The target is succinate dehydrogenase from Sulfitobacter.

Target sequence: MIRACLFTAIVALSACAEVQTAADKTGRKAATSAVTEVIAINFPQVPKPLIETFTGCIIDNAAAVEVRELAKASIVGVDDDTVAVVRNVMSRPATQTCLRDRALTSL

Starting binder: SNLQVAHEFFDIWVDFAVQVNPSEAALQTFQQRFDAHMAAVEALGDDSAERRELVRRIRRFYRRVVREWRARQ

Predicted complex (target, then binder):
């Protein structure tokens, strides 16, 4: 009885962790879609082959709350608040270093 | 060095690339900084094959940036 309950609780905790990990991956994939749209529309100076690179650098340097906001935007629609989130992440030195380094390797 | 030439170009481009919907004035600033950089690179007098290839790739990248910006105006 008690051993069965403890085993069930351990399995349930593992299942919760796996569900959270899958939701995080789904959220990052949705955020990628929103960021890609923002870059394509609002940053015409970014060459099309580098849009994926810019998106990756932004997602990699976004806080968890920002990734969730971007994921929400992929469902409800990109707006000025979405663009502001992307601009804020792009203003970070780590993001700009990421952009420079990856663009340099594209030569 | 070739690394410095490339790094300075990408610094110039990133300053332009992170602007939301950059204006014609922002493009002109980017182009002026590019022209100054390329003039400085030419003044160094390196005529090696490696330098010529790097300059060609930088100019190709630059032209694509300007072309794509203008196509979206």
């Amino acid at each position: 009885m008690i051993r069965a309950c403890l085993f069930t609780a351990i399995v349930a905790l593992s299942a919760c962790a796996e569900v959270q990990t899958a939701a995080d991956k789904t959220g990052r994939k949705a955020a990628t879609s929103a960021v890609t749209e923002v870059i394509a529309i609002n940053f015409p100076q970014v060459p099309k082959p580098l849009i994926e690179t810019f998106t990756g650098c932004i997602i990699d340097n976004a806080a968890a709350v920002e990734v969730r906001e971007l994921a929400k935007a992929s469902i409800v629609g990109v707006d000025d608040d979405t663009v502001a989130v992307v601009r804020n992440v792009m203003s970070r030195p780590a993001t700009q270093t990421c952009l420079r380094d990856r663009a340099l390797t594209s030569l | 060095s070739n690394l410095q030439v490339a790094h300075e170009f990408f610094d110039i481009w990133v300053d332009f690339a992170v602007q939301v919907n950059p204006s014609e004035a922002a493009l002109q600033t980017f182009q002026q900084r590019f022209d100054a950089h390329m003039a400085a690179v030419e003044a160094l007098g390196d005529d090696s094959a490696e330098r010529r290839e790097l300059v060609r790739r930088i100019r190709r990248f630059y032209r694509r940036v300007v072309r794509e910006w203008r196509a979206r105006q």

Every structure and outcome here is a prediction, with no laboratory measurement behind it.

In the starting binder, our first baseline, Ala17 on helix 1 touches target Phe54 and Gln45, while Glu68 on helix 3 meets target Pro47 and Lys48. What happens if we change alanine 17 to lysine and glutamate 68 to phenylalanine?

Result: The mutant ranks far worse, with no reliable placement on the target. A long, charged lysine may not fit beside the target's Phe54, though either substitution could be responsible.

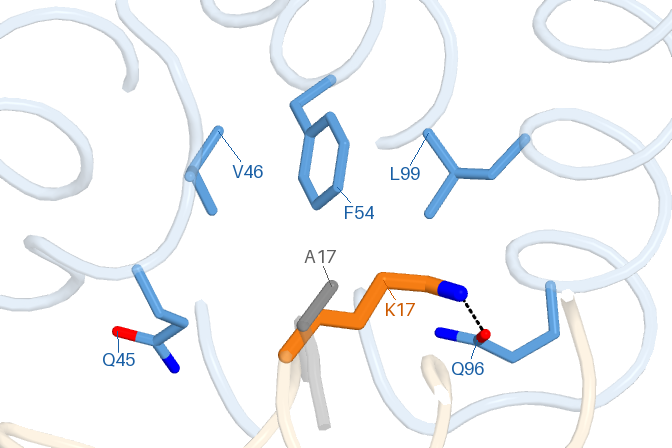
Alanine 17 to lysine, with the old side chain gray, the new one orange, and target residues including Gln45 and Phe54 blue. In every panel, a dashed line is a polar contact in that particular model; a bond that most other predictions lack is treated as absent in the text.

On helix 1, the binder's His7 rests against target Arg100. How does histidine 7 to methionine fare?

Result: It ranks better and becomes the baseline. Met7 only grazes target Arg100 and Leu104, so the contacts do not explain the gain.

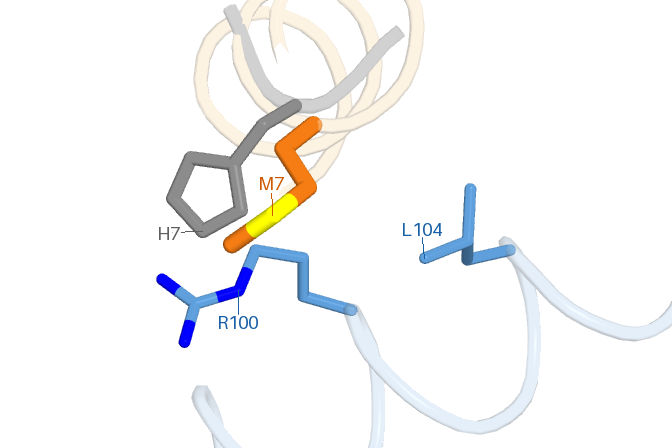
Histidine 7 to methionine, beside target Arg100 and Leu104.

Binder Ala17 touches target Phe54 and hydrogen-bonds through its backbone to Gln45; on helix 3, Arg64 lies against target Pro47 and Pro49. What about alanine 17 to isoleucine with arginine 64 to glutamate?

Result: The modelled interaction gets weaker. Ile17 adds contact with target Val46, but its neighbours Trp13 and Val14 lose contacts, and Glu64 leaves target Pro49. The branched isoleucine may crowd the interface.

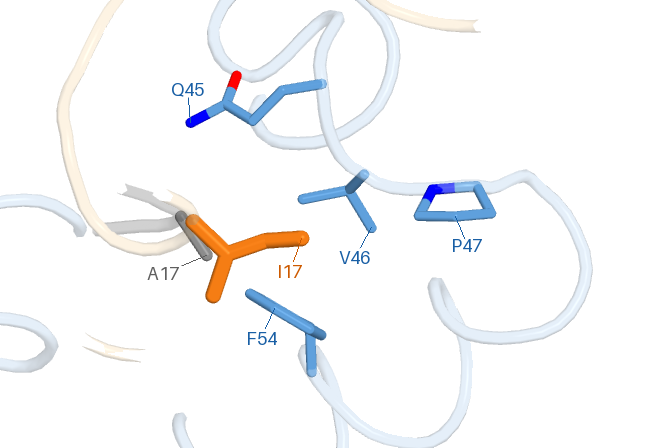
Alanine 17 to isoleucine, among target Gln45, Val46 and Phe54.

Binder Trp13, on helix 1, touches target Pro47, Leu50, Phe54 and Ala103, and Pro22 in the following loop meets target Gln45. Where do tryptophan 13 to phenylalanine and proline 22 to threonine take us?

Result: To a better rank, and both are carried forward. Phe13 no longer reaches target Ala103, and Thr22 only brushes target Gln45. The smaller ring may fit more easily, but neither substitution can be credited alone.

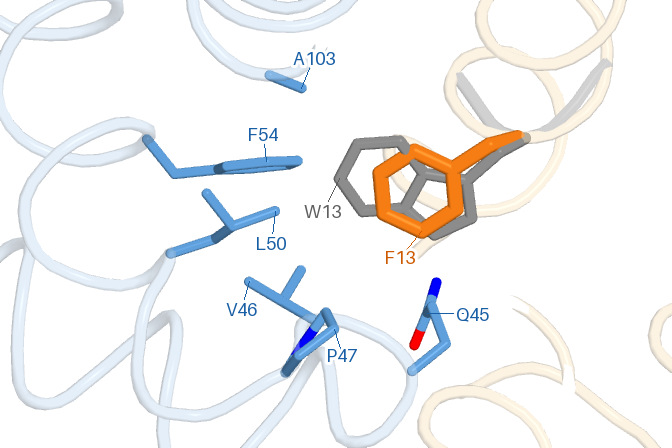
Tryptophan 13 to phenylalanine, with target Pro47, Leu50, Phe54 and Ala103.

On binder helix 3, Val65 touches target Gln45 and Pro47, and Glu68 hydrogen-bonds to the backbone of target Lys48. What follows from valine 65 to phenylalanine and glutamate 68 to methionine?

Result: A much weaker modelled interaction. Both new residues touch target Gln45 and Pro47, but the Lys48 bond disappears, as do backbone bonds from binder Phe16 and Asn21. Added bulk may push the binder out of position.

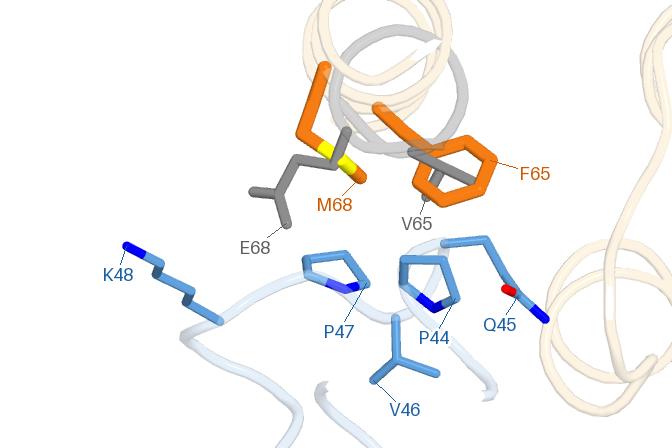
Valine 65 to phenylalanine and glutamate 68 to methionine, near target Gln45, Pro47 and Lys48.

Binder Phe10 sits against target Ala103, Leu104 and Leu107, and Phe13 against target Pro47, Leu50 and Phe54. What do phenylalanine 10 to leucine and phenylalanine 13 to tyrosine do?

Result: The modelled interaction gets stronger, and this mutant becomes the baseline. Leu10 keeps the same partners, while Tyr13 stays on target Phe54 and hydrogen-bonds to the Gln45 backbone. Its hydroxyl plausibly anchors the helix, although the leucine may contribute too.

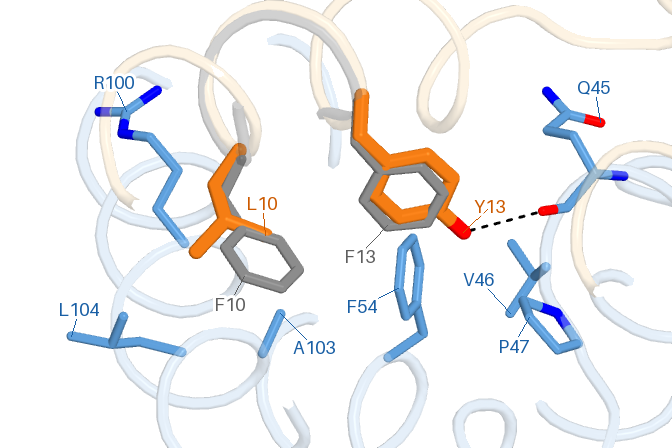
Phenylalanine 10 to leucine and phenylalanine 13 to tyrosine, with target Gln45, Phe54, Ala103 and Leu104.

Binder Arg64 lies across target Pro47 and Pro49. Does arginine 64 to lysine matter?

Result: The rank is about the same, and the baseline stays. Lysine reaches both prolines, probably because it offers a similar hydrocarbon stem.

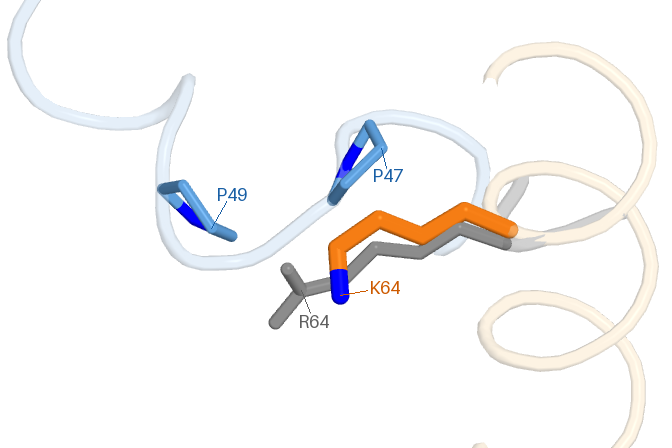
Arginine 64 to lysine, beside target Pro47 and Pro49.

Early in binder helix 1, Leu3 just brushes target Leu104. What would you expect from leucine 3 to isoleucine?

Result: Essentially no change, so leucine stays. Ile3 has no lasting contact with the target, which suggests a peripheral position.

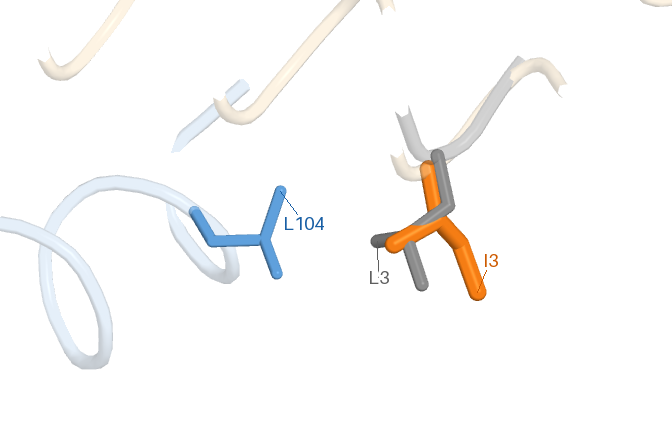
Leucine 3 to isoleucine, near target Leu104.

On binder helix 3, Arg57 hydrogen-bonds to the backbone of target Leu107, and Phe61 touches target Leu50 and Leu107. How do arginine 57 to isoleucine and phenylalanine 61 to tryptophan fare?

Result: This mutant ranks worse. Trp61 keeps both partners, but isoleucine's side chain cannot donate a hydrogen bond, a likely source of the loss.

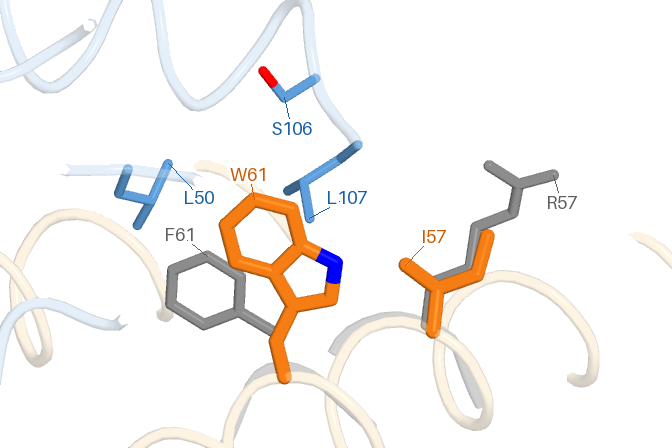
Arginine 57 to isoleucine and phenylalanine 61 to tryptophan, with target Leu50 and Leu107.

Binder Thr22 now hydrogen-bonds to target Gln45, and Arg64 still spans target Pro47 and Pro49. What if we change threonine 22 to proline and arginine 64 to glutamate?

Result: The mutant ranks about level with the baseline, which stays. Pro22 rests against target Gln45, and Glu64 keeps target Pro47. This tolerance of glutamate points toward Ile17 as the trouble in the earlier pairing.

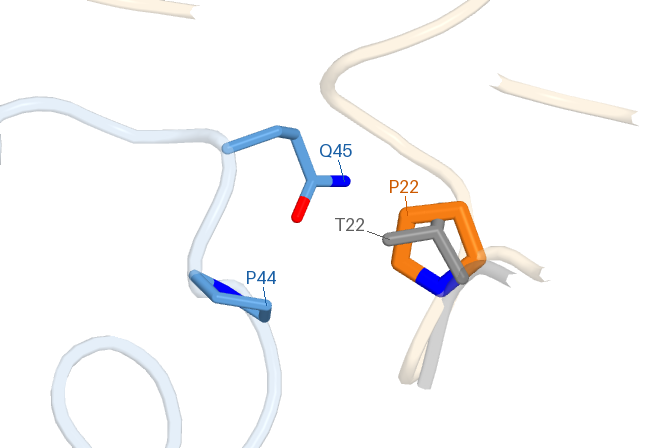
Threonine 22 to proline, beside target Pro44 and Gln45.

Binder Phe9, on helix 1, and Arg57 both contact Leu107, the target's last residue. What comes of phenylalanine 9 to alanine with arginine 57 to tyrosine?

Result: The modelled interaction gets far weaker. Ala9 falls out of steady contact, while Tyr57 still touches target Leu107 but bonds to the Ser106 backbone instead. Losing hydrophobic cover and a positive charge near the chain's end may both hurt.

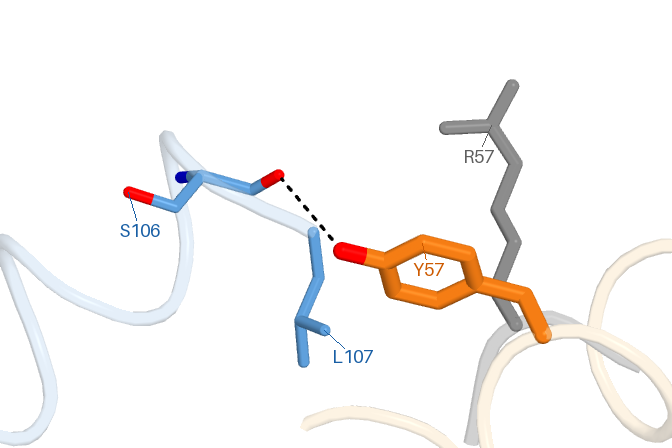
Arginine 57 to tyrosine, beside target Ser106 and Leu107.

Binder Asp11 forms a salt bridge with target Arg100, and the binder's loop pairs Asn21, backbone to backbone, with target Asn42. What about aspartate 11 to proline and asparagine 21 to leucine?

Result: It ranks far worse, and no dependable bound arrangement emerges. Proline may disturb helix 1 while leucine unsettles the loop.

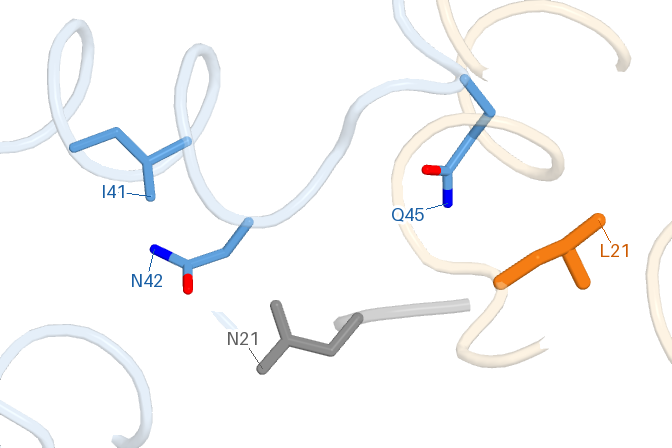
Asparagine 21 to leucine, overlaid on the baseline's pose near target Ile41, Asn42 and Gln45.

Binder Arg72, on helix 3, touches target Pro44 and hydrogen-bonds to the Ala40 backbone. What if arginine 72 to glutamine accompanies aspartate 11 to proline, at the salt bridge?

Result: The mutant ranks worse. Both positions still touch the target, but the bridge and hydrogen bond vanish. The milder drop suggests that Leu21 contributed to the previous loss.

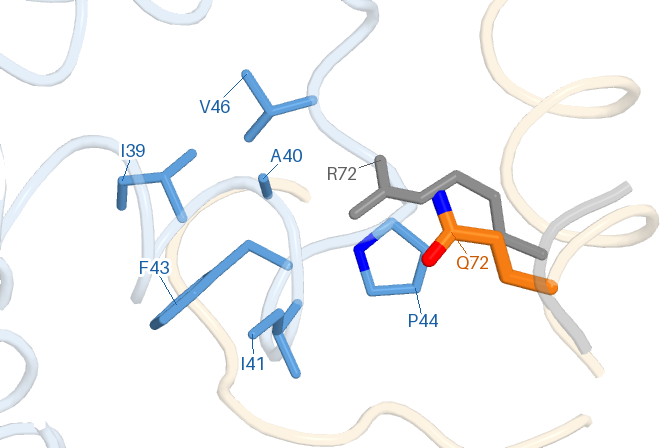
Arginine 72 to glutamine, near target Ala40, Ile41 and Pro44.

Binder Tyr13 bonds to the backbone of target Gln45, while Val14 nestles against target Gln96, Leu99 and Arg100. How do tyrosine 13 to phenylalanine and valine 14 to threonine rank?

Result: Far worse. Phe13 makes no sustained contact, and Thr14 retains only target Gln96. Removing an anchoring hydroxyl and adding one at a nonpolar contact may both be costly.

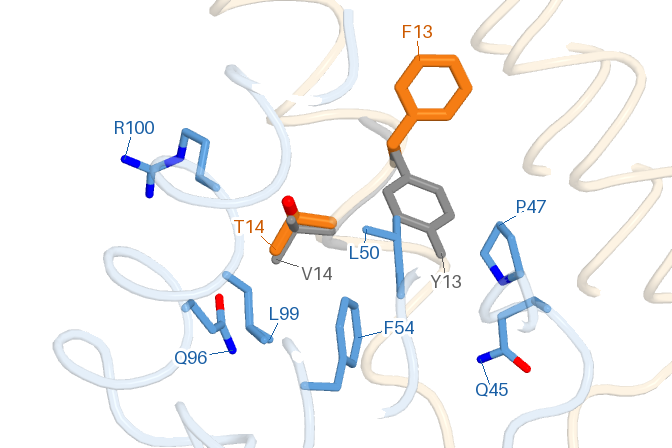
Tyrosine 13 to phenylalanine and valine 14 to threonine, with target Gln45, Phe54, Gln96 and Leu99.

Binder Leu3 skims target Leu104, and Ala17 adjoins target Gln45 and Phe54. What happens with leucine 3 to phenylalanine and alanine 17 to serine?

Result: The rank hardly moves, and neither is kept. Phe3 settles against target Leu104, and Ser17 preserves alanine's contacts, presumably because it too is small.

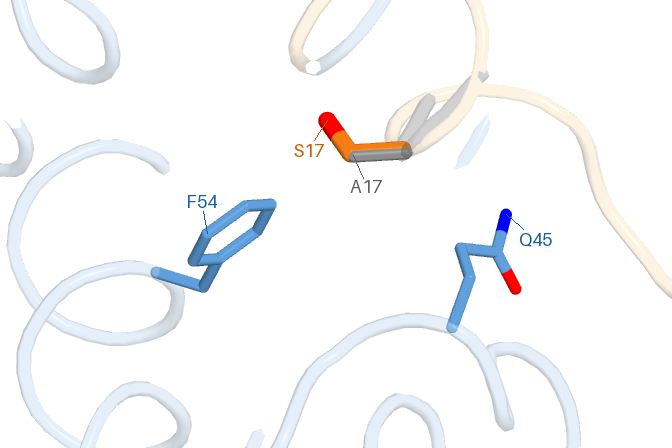
Alanine 17 to serine, beside target Gln45 and Phe54.

Binder Met7 now lies against target Arg100 and Leu104, and Leu10 against target Ala103, Leu104 and Leu107. What do methionine 7 to asparagine and leucine 10 to phenylalanine bring?

Result: A far weaker modelled interaction. Phe10 adds target Arg100, but Asn7 scarcely reaches its partners, and binder Phe9 loses target Leu107. Since earlier baselines carry Phe10, the short, polar asparagine is a reasonable suspect, though unproven.

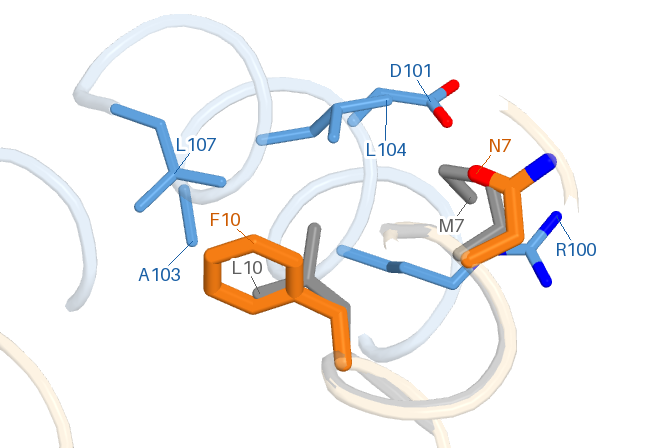
Methionine 7 to asparagine and leucine 10 to phenylalanine, with target Arg100, Ala103, Leu104 and Leu107.

The best design is therefore the baseline carrying histidine 7 to methionine, phenylalanine 10 to leucine, tryptophan 13 to tyrosine and proline 22 to threonine. It ranks far better than the start, with a confidently predicted interface.

Final binder: SNLQVAMEFLDIYVDFAVQVNTSEAALQTFQQRFDAHMAAVEALGDDSAERRELVRRIRRFYRRVVREWRARQ

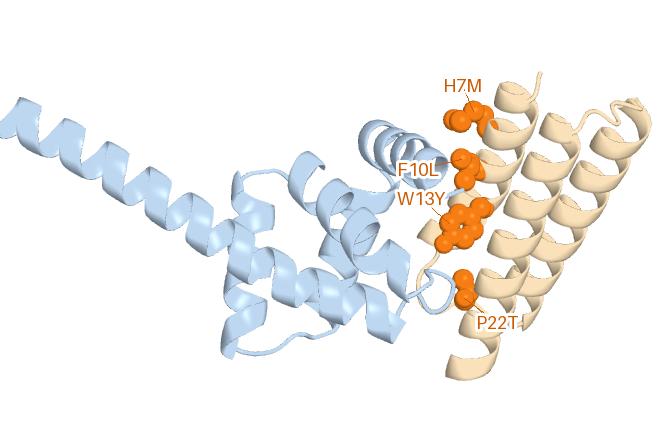
The final complex, with the target pale blue, the binder pale orange, and side chains that differ from the start as orange spheres.

So what does this target want? On binder helix 1, the predictions favor hydrophobic Met7, Phe9, Leu10 and Val14 against the target stretch from Gln96 to Leu107, with Asp11 facing its Arg100. They favor tyrosine at 13, reaching the backbone of target Gln45, and a small residue at 17 beside target Phe54. They also favor keeping binder Asn21, Arg57, Glu68 and Arg72, all hydrogen-bonded to the target's backbone, although most of this evidence comes from paired substitutions.

Binder positions 3, 22 and 64 appear more forgiving. The predictions argue against bulk at 17 and perhaps 65, short polar residues at 7 and 14, proline within helix 1, and trading hydrogen bonds for more hydrophobic surface.